Mutating a nanobody against a Rhodobacterales nucleoside triphosphate pyrophosphatase

The target is a nucleoside triphosphate pyrophosphatase from Rhodobacterales, possibly a single domain of the full protein. The site spans a helical surface and neighbouring strands, with nonpolar patches set among charged and polar side chains.

Target sequence: MNEPIVLASKSAIRRQLLVNAGVSFHSTDACIDEGLIRSQAEQNSVPSGQVAALLAVEKARVVSRQRPDALVIGCDQILDLNGKILTKPEKIDQAKQQLQDLRGQSHTLYSAVAICQNGQEIWQHVGKTTLKMHDFSNSYLQSYLDRNWPDIQGCVGSYKLEAEGSRLFSSIAGDYFVVLGLPLLELLSYLSKRGVLEL

Starting nanobody sequence: QVQLVESGGGSVQAGGSLRLSCAASGVTSGIGEMGWFRQAPGKQREFVAAINIILGATYYADSVKGRFTITRDNAKNTMYLQMDSLKPEDTAVYYCNARAWLDDTTYYAYWGQGTQVTVSS

Predicted starting complex, target first:
Amino acid sequence: MNEPIVLASKSAIRRQLLVNAGVSFHSTDACIDEGLIRSQAEQNSVPSGQVAALLAVEKARVVSRQRPDALVIGCDQILDLNGKILTKPEKIDQAKQQLQDLRGQSHTLYSAVAICQNGQEIWQHVGKTTLKMHDFSNSYLQSYLDRNWPDIQGCVGSYKLEAEGSRLFSSIAGDYFVVLGLPLLELLSYLSKRGVLEL
Amino acid sequence: QVQLVESGGGSVQAGGSLRLSCAASGVTSGIGEMGWFRQAPGKQREFVAAINIILGATYYADSVKGRFTITRDNAKNTMYLQMDSLKPEDTAVYYCNARAWLDDTTYYAYWGQGTQVTVSS
Repeated sequence: MNEPIVLASKSAIRRQLLVNAGVSFHSTDACIDEGLIRSQAEQNSVPSGQVAALLAVEKARVVSRQRPDALVIGCDQILDLNGKILTKPEKIDQAKQQLQDLRGQSHTLYSAVAICQNGQEIWQHVGKTTLKMHDFSNSYLQSYLDRNWPDIQGCVGSYKLEAEGSRLFSSIAGDYFVVLGLPLLELLSYLSKRGVLEL
Repeated sequence: QVQLVESGGGSVQAGGSLRLSCAASGVTSGIGEMGWFRQAPGKQREFVAAINIILGATYYADSVKGRFTITRDNAKNTMYLQMDSLKPEDTAVYYCNARAWLDDTTYYAYWGQGTQVTVSS
């Protein structure tokens, strides 16, 4: 008897990762106030990786109450630059500013995944990847934005590593899937241990 | 390293009440969630209730909603489970659980030794 799997995310890359891995699932949006949760976490000095986990769990929890029969996967990704959390750019000027802040420096991506069932968190994992960005020119930055906006609007840090964003980095220490927004190997391992996936 | 000690279990007639306590000690600054699970003889351990330390939100299994209330005293690092309108099917060993961060990515679950709750008809 296999439990249905629901992804509490409309993220195209997260859906594609699960499709490519051969996971059967339904995708739905999670309606939570991410800004409020993030503000409460900041007021309590919660480290960035734990903020990502908190958001992932709450997305999964809300959807799992609506679908009590399902294993619900929640996800979140946080970019930490020297203790400052960056959010998705709403406008091209914000993307430009983010990339100016990131260039020539290292930042950390935390990607959290959580599974909830009937309102109860039963598993979570936080992946961490440290990325060092080239000190690229203003000329390249403008060209990059011209080619990639608005496609990068949905991405923290204003880059997609699976696309031209790979040109921005001199080194990456960690899991590629974590950068894409999902600690996929850990998730797949858990699903196999639970007997949902063949191993 | 978190240590959890439960208390307040015992025997009660159906319809009665009990209050369980769980005291946390050791390195408690990283605790993000505390809760209760229970295990009846021959059954798997099941979720009862939880409280998120950061958000203050509470969560309950359907079987206990409206009858059980989870609360926390932050000053004493102690969590409580008020159990009202108890039924024979609530008979189980009740385990306190704390989920804590050891660093920015390491998450660990700690368990108490359990306390017996017996509800007679």

Numbering runs sequentially along each chain and follows no antibody scheme. All structures and effects on binding described here are computed, and none has been tested by experiment.

Initially, the nanobody's CDR2 lies against target helices carrying Gln40, Leu54, Glu58 and Arg61, while CDR3 reaches from Gln50 and Ala53 to the strand residues Tyr110, Glu121, Gln124, Val126 and Lys128. CDR1 Glu33 pairs with target Arg61, and framework Phe47 rests on target Gln120. Each mutant is built on and compared with the baseline, meaning the best design so far, and all mutations are in the nanobody.

Ile54Trp, in CDR2, underperforms in silico. The isoleucine sits against target Val46 and Leu54, a small hydrophobic patch suited to an aliphatic side chain. With tryptophan the complex cannot be modelled reliably, so there are no new contacts to read, but the indole may simply be too large.

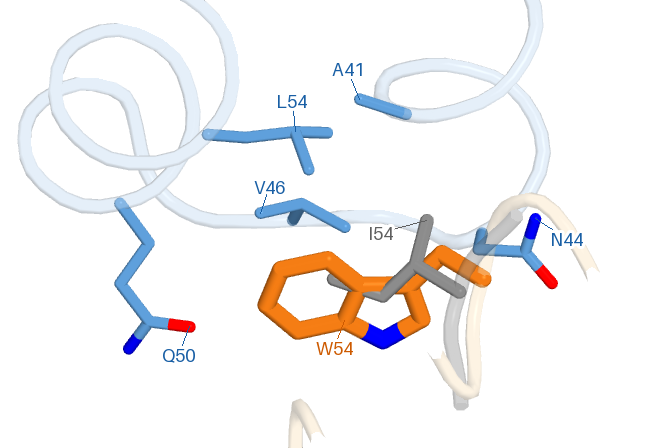
Ile54Trp near target Asn44, Val46 and Leu54, with the old side chain in gray, the new one in orange and target residues in blue. Throughout, dashed lines are the polar contacts of just the one model drawn; the text counts only contacts that most of the models share.

With Leu55Trp and Tyr59Ser together in CDR2, the modelled interface deteriorates sharply. Leu55 normally nestles against target Gln40, Leu54 and Glu58, while Tyr59 hydrogen-bonds to Glu58 and leans on Arg61. The mutant's placement is uncertain. Crowding at 55 and lost reach at 59 are both plausible, and the pair does not separate them.

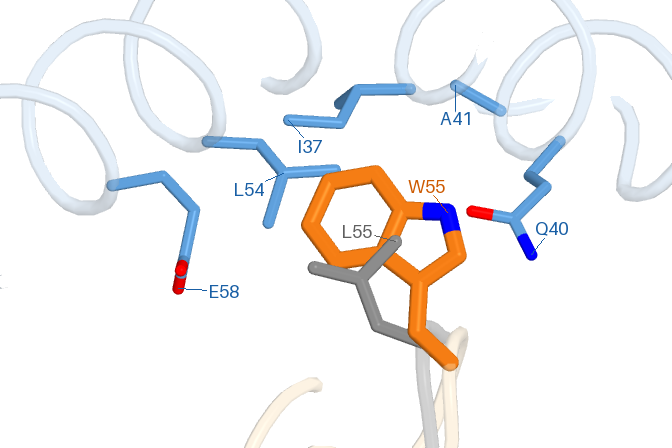
Leu55Trp, overlaid on the earlier design's pose, beside target Ile37, Gln40, Leu54 and Glu58.

Tyr59Gln on its own is about level by the score. Glutamine gives up the hydrogen bond to target Glu58, stays against Arg61 and finds a hydrogen bond to Arg65. One polar partner apparently substitutes for another, so the ring seems dispensable. The baseline keeps tyrosine.

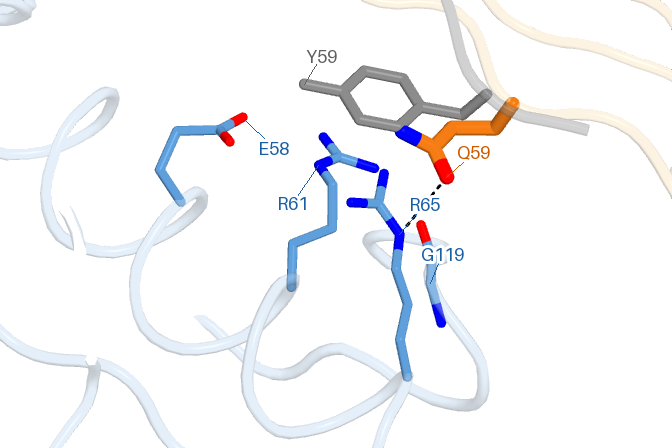
Tyr59Gln with target Glu58, Arg61 and Arg65.

The mutant combining Leu55His in CDR2 with Asp104Gln in CDR3 is inferior by the score. Asp104 lies against target Tyr110, hydrogen-bonds to it and forms a salt bridge with Lys128. Glutamine removes that charge, while histidine puts a polar ring where leucine met target Leu54. Either could be responsible, and no dependable model of the complex emerges.

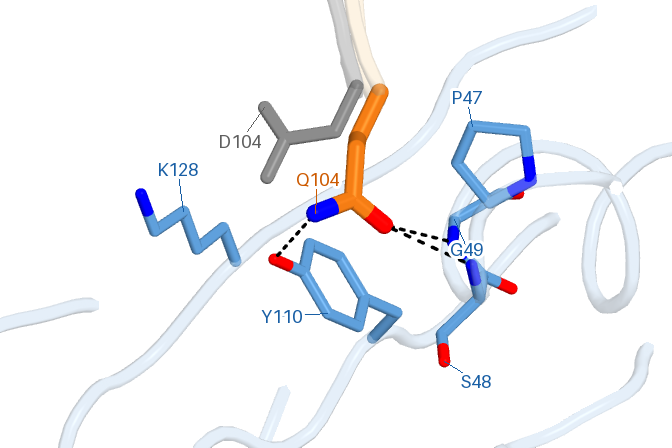
Asp104Gln with target Gly49, Tyr110 and Lys128.

Leu102Ile with Thr106Asn, both in CDR3, leaves the modelled interface essentially unchanged. Neither position touches the target consistently before or after, which probably explains the tolerance. These mutations are not kept.

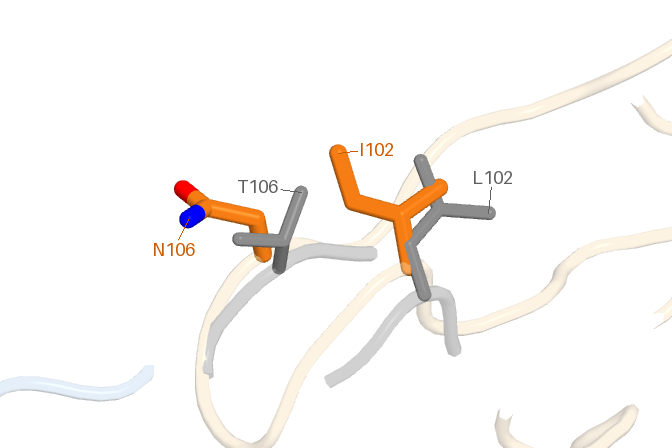
Leu102Ile and Thr106Asn, with no target residue close enough to be drawn.

For Leu55Met alone, the modelled interface deteriorates. Methionine is still hydrophobic, yet leucine's fit against target Gln40, Leu54 and Glu58 gives way to an uncertain binding mode. This suggests that the compact, branched shape matters as well as the nonpolar character.

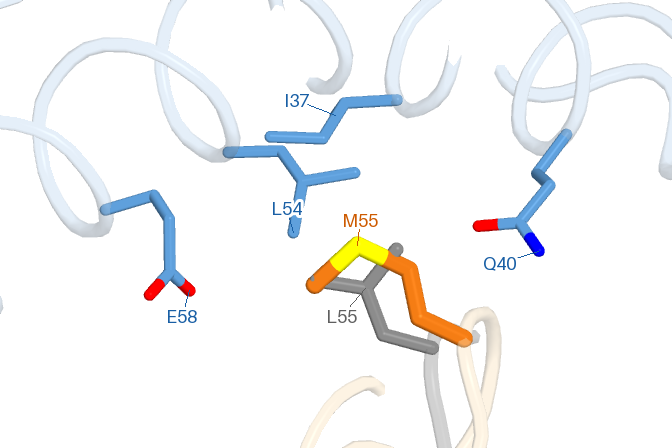
Leu55Met among target Ile37, Gln40, Leu54 and Glu58.

Asp104Gly underperforms in silico. Glycine has no side chain to offer target Tyr110 or Lys128, and the nanobody no longer settles convincingly on the site. The carboxylate is probably a useful anchor, although glycine may also loosen CDR3.

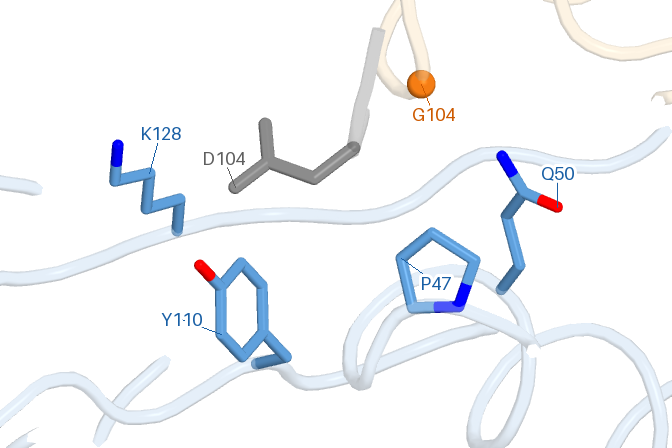
Asp104Gly near target Gln50, Tyr110 and Lys128.

Pairing Ile54His in CDR2 with Trp101Lys in CDR3 gives a mutant that is far inferior by the score. Trp101 spreads over target Gln50, Ala53 and Val126, bridging helix and strand, and Ile54 covers the Val46 and Leu54 patch. Both largely nonpolar contacts receive a polar or charged replacement. The resulting pose is unreliable, and the loss cannot be apportioned.

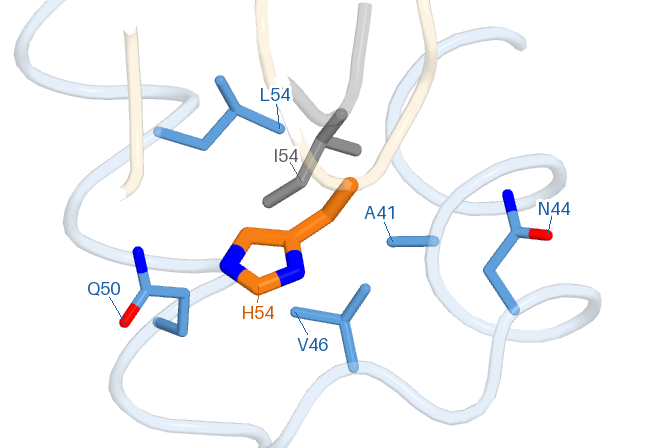
Ile54His beside target Asn44, Val46 and Leu54.

Arg99Met, in CDR3, performs much like the baseline in silico. Arginine forms a salt bridge with target Glu121 and a hydrogen bond to its backbone, whereas methionine makes no lasting contact. Those interactions look important but seem to bring little net gain here, perhaps because burying charges carries its own cost. Arginine stays.

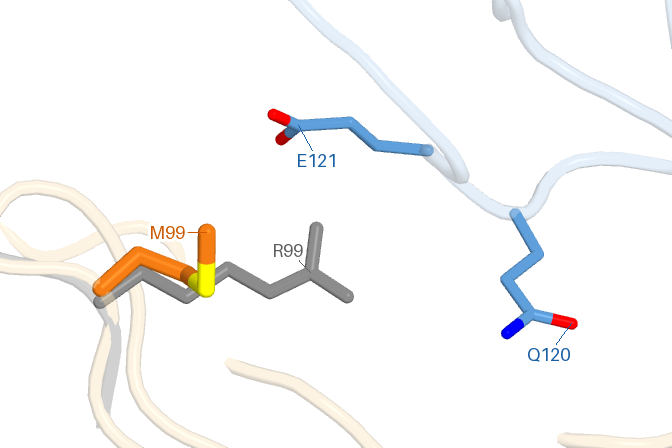
Arg99Met next to target Gln120 and Glu121.

When Leu55Asp and Tyr59Arg are combined, the mutant underperforms badly in silico. No trustworthy pose is found, but the old contacts suggest trouble at both positions. Aspartate would bring negative charge beside target Glu58 and Leu54. Arginine might pair with Glu58, but would also sit near the positive Arg61 and Arg65.

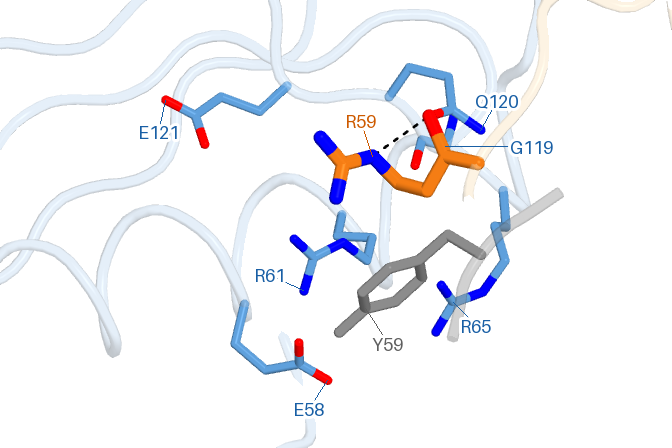
Tyr59Arg with target Glu58, Arg61 and Arg65.

With Tyr107Leu, in CDR3, the modelled interface improves greatly. Leucine rests against target Gln124 just as tyrosine did. Elsewhere, the salt bridge from nanobody Glu33 to target Arg61 and the hydrogen bond from nanobody Arg99 to the Glu121 backbone both disappear. The contacts therefore do not explain the gain, though the bulky ring may have been an awkward fit. This mutant becomes the baseline.

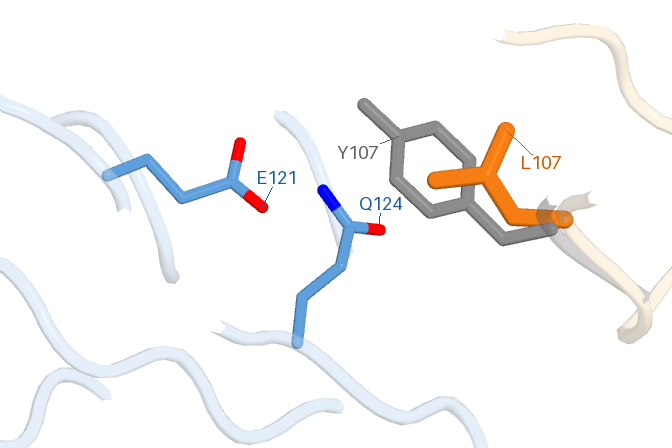
Tyr107Leu beside target Glu121 and Gln124.

Thr105Ile together with Leu107Arg, both in CDR3, is superior by the score. Isoleucine keeps threonine's contacts with target Tyr110, Val126 and Lys128, and replacing a hydroxyl with hydrocarbon plausibly suits the ring, the valine and the lysine's aliphatic stem. Arg107 still lies along Gln124 and adds a salt bridge to Glu121.

The two interactions lost with Tyr107Leu return. Nanobody Asp103 also gains a backbone hydrogen bond to target Gln50, while Asp104 loses its packing against Lys128 but retains the salt bridge. Neither mutation can be credited alone, and both pass into the new baseline.

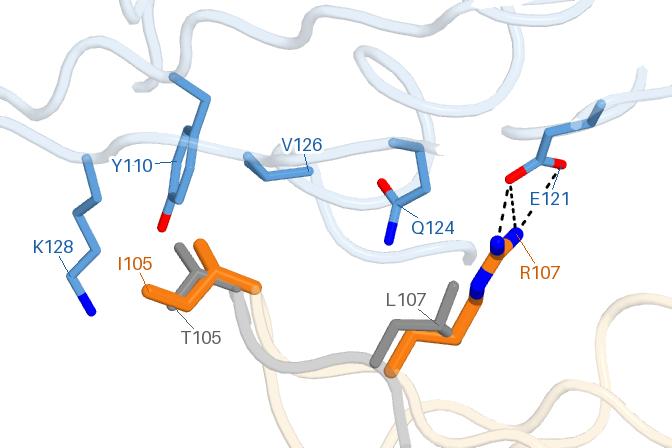
Thr105Ile and Leu107Arg with target Tyr110, Glu121, Gln124, Val126 and Lys128.

Trp101Ile is far inferior by the score. The indole's coverage of target Gln50, Ala53 and Val126 is gone, and the nanobody's position becomes doubtful. Since isoleucine is also hydrophobic, this single mutation suggests that the surface needs a broad, flat side chain to span it.

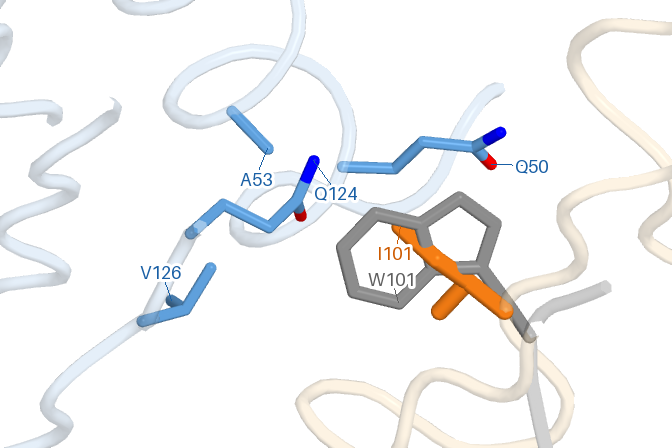
Trp101Ile near target Gln50, Ala53, Gln124 and Val126.

Under Glu33Ile in CDR1 plus Arg107Tyr in CDR3, the modelled interface deteriorates markedly. Ile33 only grazes target Arg61, and Tyr107 contacts Gln124 without pairing with Glu121, so each mutation removes a salt bridge. Relieving the likely repulsion between Glu33 and target Glu121 evidently does not compensate.

The hydrogen bonds from nanobody Arg99 to the Glu121 backbone and from Asp103 to Gln50 vanish too, although Trp101 now touches target Gln124 and Asp104 regains its packing on Lys128. The result agrees with tyrosine being unfavourable at 107, but the share due to position 33 is unknown.

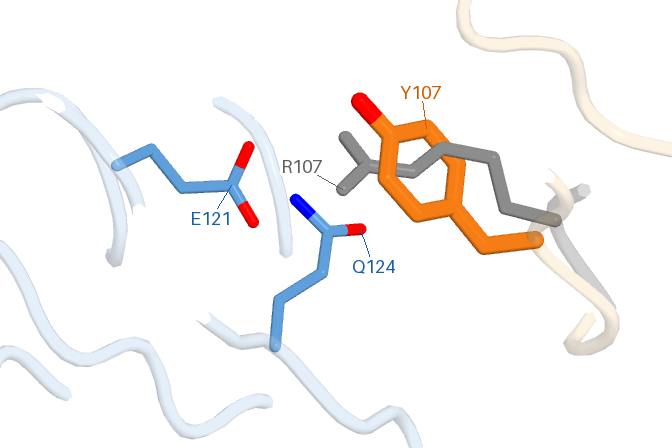
Arg107Tyr beside target Glu121 and Gln124.

Arg99Glu underperforms in silico. Glutamate loses both of arginine's links to target Glu121 and holds no stable contact of its own. New hydrogen bonds to target Gln50, from nanobody Ser29 and the Asp104 backbone, do not make up the difference. Because methionine was tolerated, albeit on an earlier baseline, negative charge near Glu121 is a likelier cause than the missing salt bridge alone.

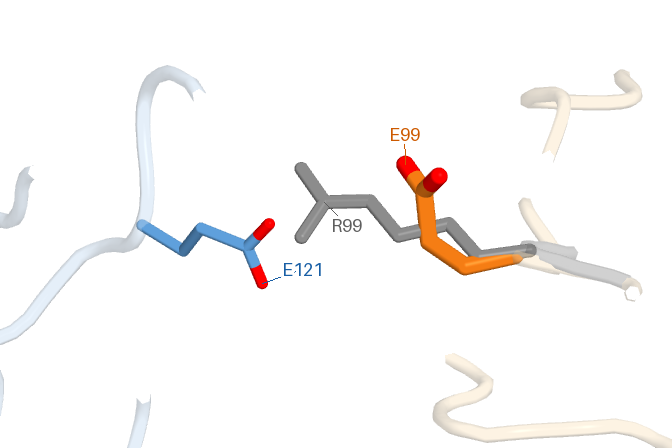
Arg99Glu with target Glu121.

The best design overall carries Thr105Ile and Tyr107Arg relative to the start. It is far superior to the starting nanobody by the score, and its interface is predicted with confidence.

Final nanobody sequence: QVQLVESGGGSVQAGGSLRLSCAASGVTSGIGEMGWFRQAPGKQREFVAAINIILGATYYADSVKGRFTITRDNAKNTMYLQMDSLKPEDTAVYYCNARAWLDDITRYAYWGQGTQVTVSS

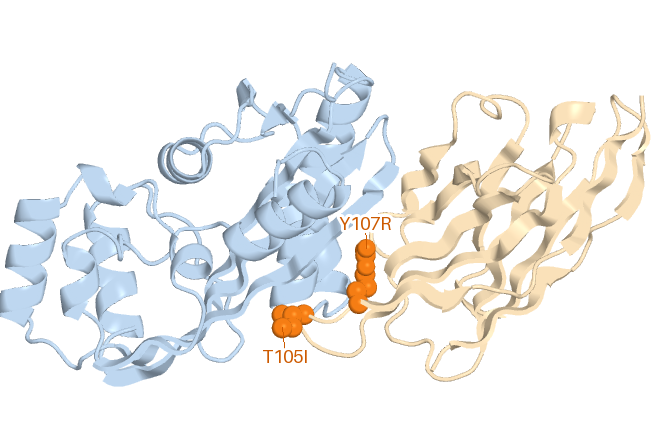
The whole final complex, with the target in pale blue, the nanobody in pale orange and the side chains that differ from the start as orange spheres.

On the helical side of this target, the predictions favour branched aliphatic residues in CDR2: Ile54 against target Asn44, Val46 and Leu54, and Leu55 against Ile37, Gln40, Leu54 and Glu58. Position 59 accepts tyrosine or glutamine, each able to lie along target Arg61 and make a hydrogen bond. Nanobody Glu33 complements Arg61, though its contribution is never isolated.

In CDR3, the models favour the broad ring of Trp101 over target Ala53 and Val126, and the carboxylate of Asp104 at Tyr110 and Lys128. The best combination adds a nonpolar Ile105 on the strands and Arg107 reaching past target Gln124 to Glu121. Position 99 takes arginine or, on the starting background, methionine, while 102 and 106 tolerate the modest changes tried.

The predictions argue against tryptophan at 54, methionine at 55, shrinking Trp101, stripping the side chain from Asp104, tyrosine at 107 and an acid at 99 facing target Glu121. With less certainty, since they appear only in double mutants, they also discourage polar or charged residues at 54, 55 and 101.